# Minibinder design against the Peptidase M23 domain-containing protein of Tetzosporium hominis

Target sequence: MVLPGPLRSAAIITLSKNNEPFEVRAAMSGTVTNIIEDEFIGDAVVLSHENGMETYYRSVTKIKVAIGDEVAQGDAMATSSTNHWNTTAGNHLLFEVKENGQYINPAKYIAF

Starting binder sequence: GLESRVERTPDGYVIFTVRDDDGNFLQVTIPADQLEFARSLFENFLPILLDQLPERIRRAARRRFRRFLQ

A model of the two together, with the target as the first chain:
Amino acid sequence: MVLPGPLRSAAIITLSKNNEPFEVRAAMSGTVTNIIEDEFIGDAVVLSHENGMETYYRSVTKIKVAIGDEVAQGDAMATSSTNHWNTTAGNHLLFEVKENGQYINPAKYIAF
Amino acid sequence: GLESRVERTPDGYVIFTVRDDDGNFLQVTIPADQLEFARSLFENFLPILLDQLPERIRRAARRRFRRFLQ
């Protein structure tokens, strides 16, 4: 369940390239702070940035970065994938922006 | 063609969707009261995220977003 309270700046972006795998690149320069692996919702890369923001690159596979790596804007980090959680979106990237540790559960916005 | 939609949810979010005939799509969900963040999102994050999509859908997303902000 997503609880959109006083949290501001959280954004959820879903994109697909014709239901085909595509290269997932860092939206901003930053440091890899977490790699999440989950069979159901898919794997994810988490970047931390100098402005106190975090970006999440969910629904990916073939992750080629590791915790502690510094990446530049535009660096390839993974490949988009399907997952079992949002089958309607097919092969897609689910991108989230968090500020101050805020979280929005993407499940609330499944399917378009 | 291109299809686009802007919807406001009962719980205070705006959902912006662009889809073309080839199966490319973009959907953005942001709080309705954070237009400055939305502008920053499209200016700083989306160009990199969208570089894999055809130019036509990228242009449509920018055009539709500007209309949304008005």

All structures and binding effects described here were predicted by computation, not measured.

## Trial 1: F25M+L46F

F25M+L46F left predicted binding about level with the parent sequence, initially the starting binder, and was not kept. In the binder's third strand, F25 had rested against target T14, L15, S16, A89 and F112. Methionine retained only the T14 contact and the backbone hydrogen bond to S16, while binder G23 gained backbone bonds to target N18 and N19. In the first helix, F46 met target I13 just as leucine had.

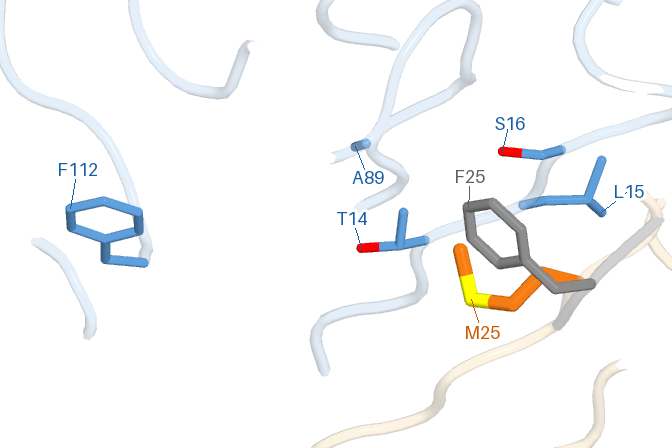
Binder F25M (old side chain gray, new one orange) with target T14, L15, S16, A89 and F112 (blue). Throughout, dashed lines are the polar contacts of just the one model drawn; the discussion ignores those that don't recur across predictions.

## Trial 2: F37Q

Predicted binding was essentially unchanged by F37Q, and the parent sequence stayed. F37, in the binder's first helix, had lain against target S9, A10 and V97, whereas glutamine only grazed target L7. New hydrogen bonds from binder Q27 and Q34 to the target backbone may have offset the lost nonpolar contact.

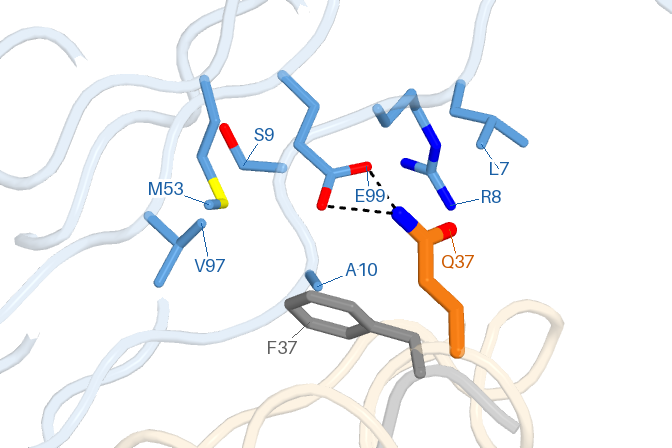
F37Q with nearby target residues, including L7, S9, A10 and V97.

## Trial 3: Q27W+F37T

Q27W+F37T came out even in the prediction and was set aside. In the third strand, tryptophan preserved the backbone bond to target T14, added a hydrogen bond to the backbone of target Y109, and leaned on A111 and F112. T37 kept target A10, gave up S9 and V97, and hydrogen-bonded to E99. Gains at one position may have cancelled losses at the other, or neither may have mattered much.

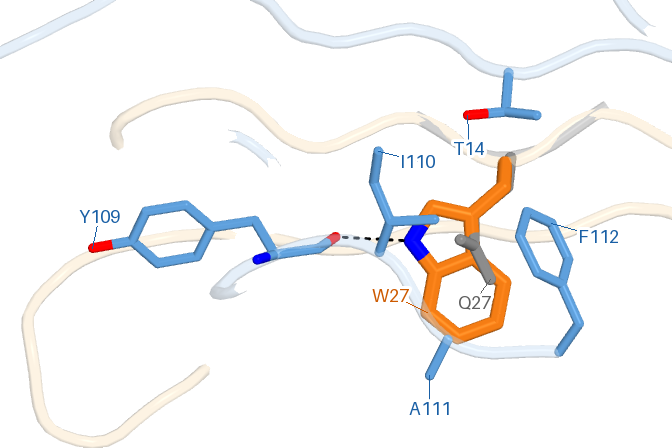
Q27W beside target T14, Y109, A111 and F112.

## Trial 4: F25L+I48V

The prediction did not separate F25L+I48V from the parent sequence, which was retained. L25 lost the ring's side-chain contacts but held the backbone bond to target S16, and binder G23 formed bonds to target S16, N18 and N19. In the first helix, the smaller V48 still reached target A27 and Q73.

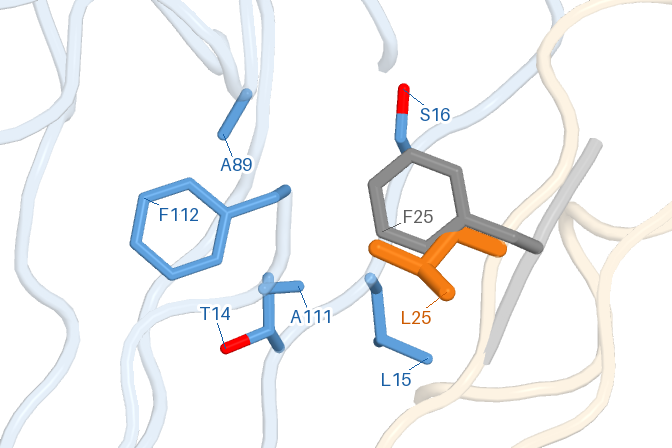
F25L with target T14, L15, S16, A89 and F112.

## Trial 5: F25A

F25A was predicted to bind about as well as the parent sequence and was not adopted. Alanine still touched target F112 and kept the backbone bond to S16, and binder L26 picked up target L15. Since removing the ring made so little difference, this position probably contributed mainly through backbone pairing with the target's strand.

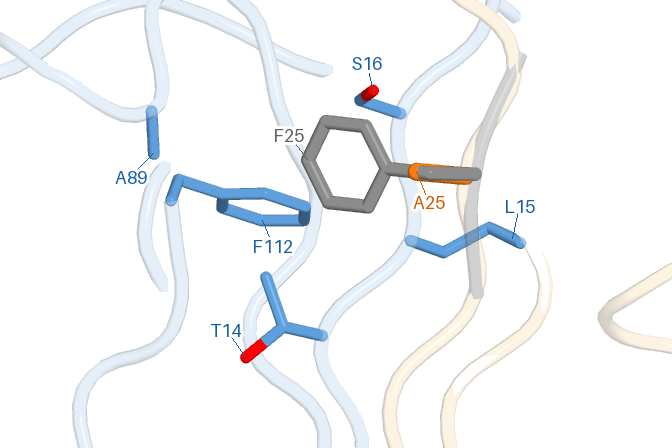
F25A facing target T14, L15, S16, A89 and F112.

## Trial 6: Y13V+I30R

Y13V+I30R came out behind in the prediction and was dropped. In the binder's second strand, Y13 had contacted target I104, while valine met Y109 instead. In the third strand, I30 had sat against target A11, but arginine only brushed A10 and I104. A long, charged side chain plausibly suited this nonpolar spot poorly, although either mutation could have caused the decline.

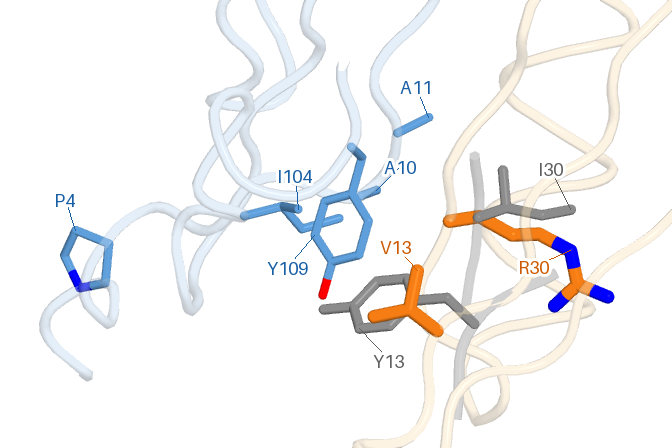
Y13V+I30R near target A10, A11, I104 and Y109.

## Trial 7: I57D

I57D was predicted to bind far worse and was discarded. Position 57, in the binder's second helix, made no lasting contact with the target as either residue, so direct contacts did not explain the result. Aspartate may have disrupted the binder's own hydrophobic core. The interface did shift: binder F25 lost target L15, binder L53 lost target K17, and the salt bridge from binder D51 to target R25 disappeared.

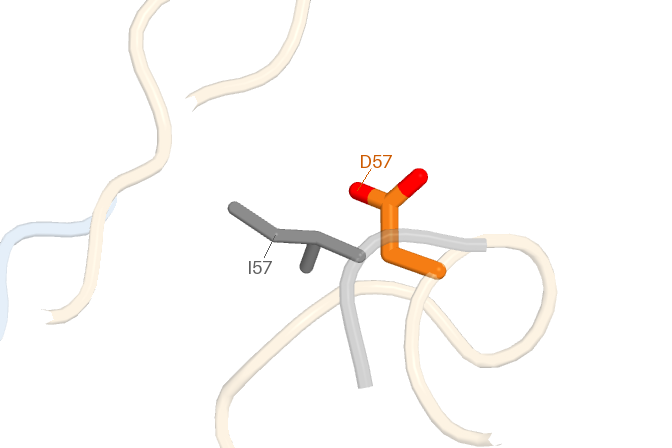
I57D, with no target residue near enough to be drawn.

## Trial 8: F45D+L50F

With F45D+L50F, the binder was predicted to bind worse, so the parent sequence stood. F45, in the first helix, had occupied a hydrophobic patch formed by target A27, M28, M53 and F95. Aspartate made only glancing contact with A27, M28 and Q73. F50 reached target I13, where leucine had merely skimmed L15. Putting a charge beside the hydrophobic patch was the likelier cause, though the mutations were not tested separately.

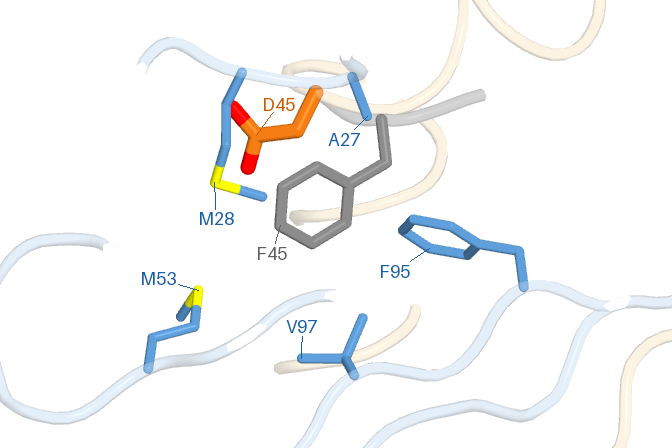
F45D at target A27, M28, M53, F95 and V97.

## Trial 9: Q27L

Q27L made no appreciable difference to predicted binding and was not carried forward. Like glutamine and tryptophan, leucine kept the backbone hydrogen bond to target T14. Such a bond needs no particular side chain, which probably explained this position's tolerance.

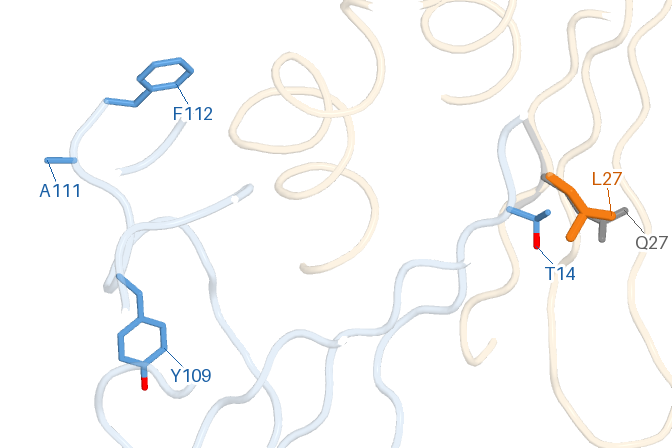
Q27L next to target T14, Y109, A111 and F112.

## Trial 10: F25I

F25I also tied with the parent sequence in the prediction and was left out. Isoleucine touched target S16 and F112 but not T14, L15 or A89. The backbone bond to S16 survived, as it had with every substitution here, again suggesting that strand pairing mattered more than side-chain shape.

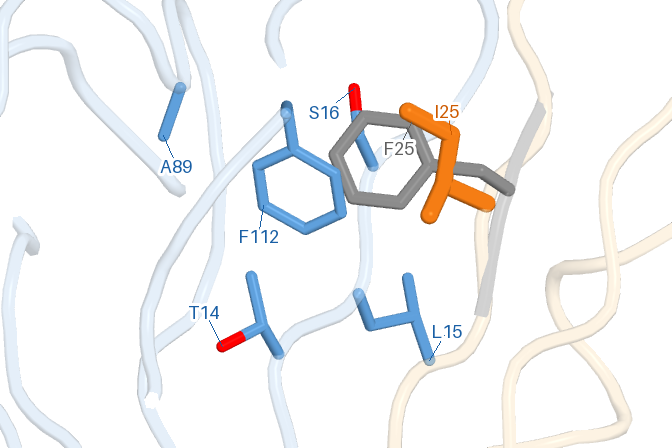
F25I alongside target T14, L15, S16, A89 and F112.

## Trial 11: Q52H

For Q52H, predicted binding stayed about the same, and glutamine was retained. At the end of the first helix, histidine kept the contact with target F22 and also met E23, hydrogen-bonding to its backbone. Meanwhile, binder D51 lost its salt bridge to target R25, so one polar interaction may simply have replaced another.

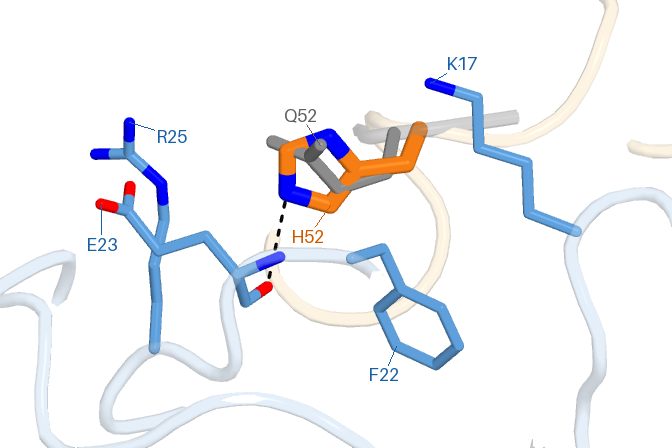
Q52H with target K17, F22, E23 and R25.

## Trial 12: F45Y

F45Y came out ahead in the prediction and became the new parent sequence. Tyrosine preserved the ring's contacts with target A27, M28, M53 and F95 and extended to V97, while binder I48 gained target G74. Fuller coverage of the hydrophobic patch was a plausible explanation, as no hydrogen bond from the new hydroxyl to the target was seen.

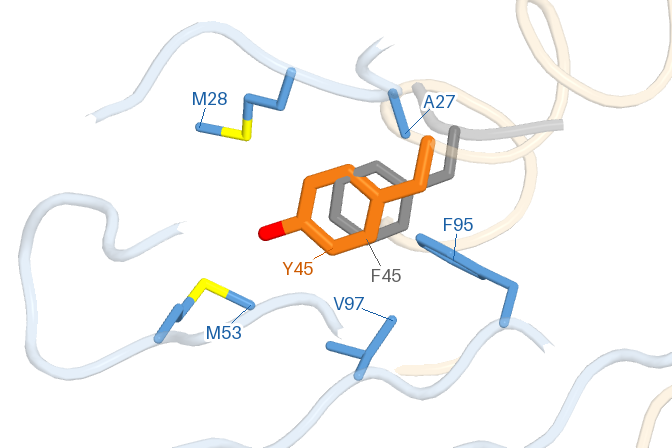
F45Y against target A27, M28, M53, F95 and V97.

## Trial 13: Y45I+L49I

Y45I+L49I was predicted to bind better than the F45Y design and replaced it as the parent sequence. I45 gave up target A27 but held M28, M53, F95 and V97. One helical turn along, L49 had contacted only target F95 in the F45Y design, whereas I49 fitted among L15, A27, Y57, L93 and F95. Binder L46 also gained target F95. The branched side chains may have let the helix settle more snugly into the hydrophobic surface, but neither mutation could be credited alone.

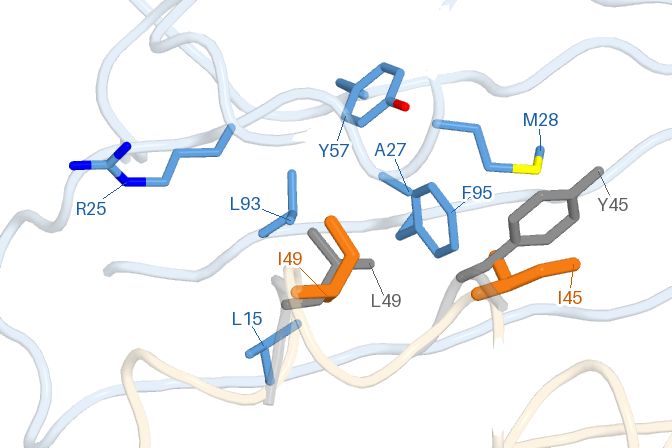
Y45I+L49I among target L15, A27, M28, Y57, L93 and F95.

## Trial 14: I49Y

I49Y fell behind the parent sequence in the prediction, so isoleucine stayed. Tyrosine kept target L15, A27, L93 and F95 and hydrogen-bonded to the backbone of target R25, but lost Y57. Binder L41, L46 and I48 also lost target A11, F95 and R25, respectively. The ring was probably too bulky for the pocket and displaced the helix.

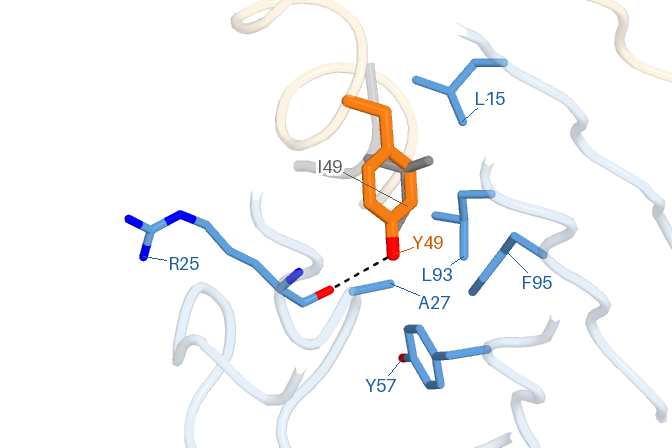
I49Y with target L15, R25, A27, Y57, L93 and F95.

## Trial 15: I48W+I49F

I48W+I49F was predicted to bind worse and was not kept. W48 held target Q73 and G74, trading R25 for A26 and A27. F49 gained target I13 but, like tyrosine, lost Y57. Along the helix, binder F37, I45 and L46 lost target V97, M28 and F95, respectively. This was consistent with crowding by a ring at position 49, although tryptophan may have contributed.

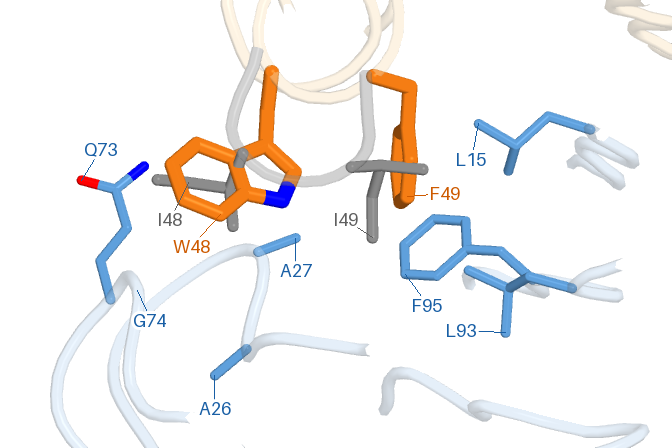
I48W+I49F near target L15, A26, A27, Q73, G74, L93 and F95.

## Trial 16: N24T+I48E

N24T+I48E came out level in the prediction, leaving the parent sequence in place. In the third strand, T24 kept the hydrogen bond to the backbone of target N18 but lost its other contact with that residue. E48 formed a salt bridge with target R25 and touched A27, Q73 and G74. Position 48 apparently lay at the polar rim of the patch, where a charge was tolerated.

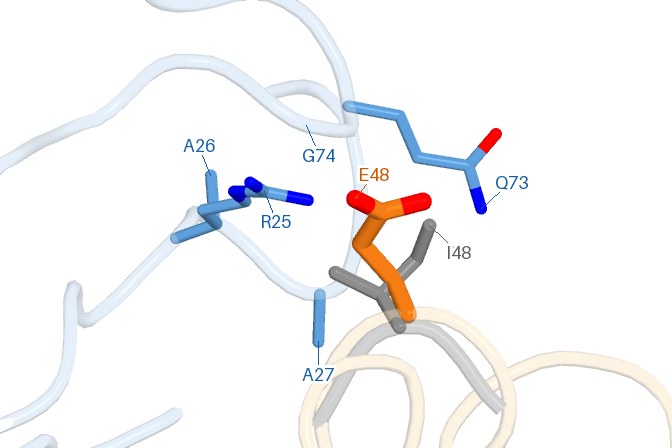
I48E beside target R25, A26, A27, Q73 and G74.

## Final design and what the target wants

The best design came from trial 13 and differed from the starting binder by F45I+L49I. It was predicted to bind far better than the start, with a confidently modelled interface.

Final binder sequence: GLESRVERTPDGYVIFTVRDDDGNFLQVTIPADQLEFARSLFENILPIILDQLPERIRRAARRRFRRFLQ

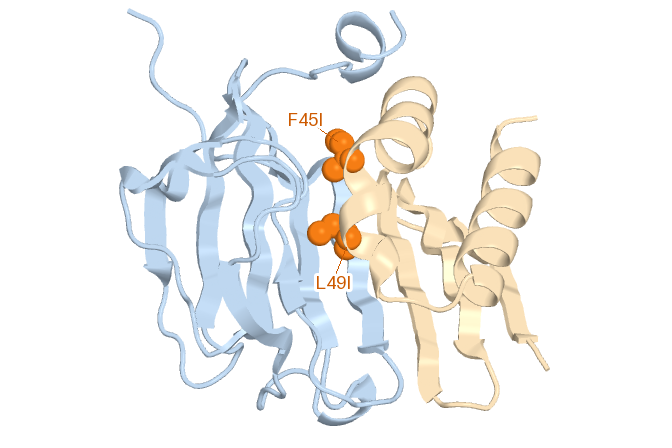
The final complex, with the target pale blue, the binder pale orange and the side chains that differ from the start as orange spheres.

The predictions favored a binder strand paired with the target's strand, through backbone bonds from binder 25, 27 and 29 to target S16, T14 and I12. Side chains at 25 and 27 could vary widely.

They also favored nonpolar side chains where the first helix covered the target's hydrophobic patch. Binder 45 faced target M28, M53, F95 and V97, and did well as tyrosine, or as isoleucine together with I49. Binder 49 faced target L15, A27, Y57, L93 and F95, and did best as a compact, branched isoleucine. Positions 37, 48 and 52 accepted polar residues without a predicted gain.

The predictions argued against aromatic rings at 49 and, most strongly, against aspartate at 57, where isoleucine probably supported the binder's fold. Aspartate at 45, arginine at 30, valine at 13 and tryptophan at 48 also looked unfavorable, though each was tested only alongside another mutation.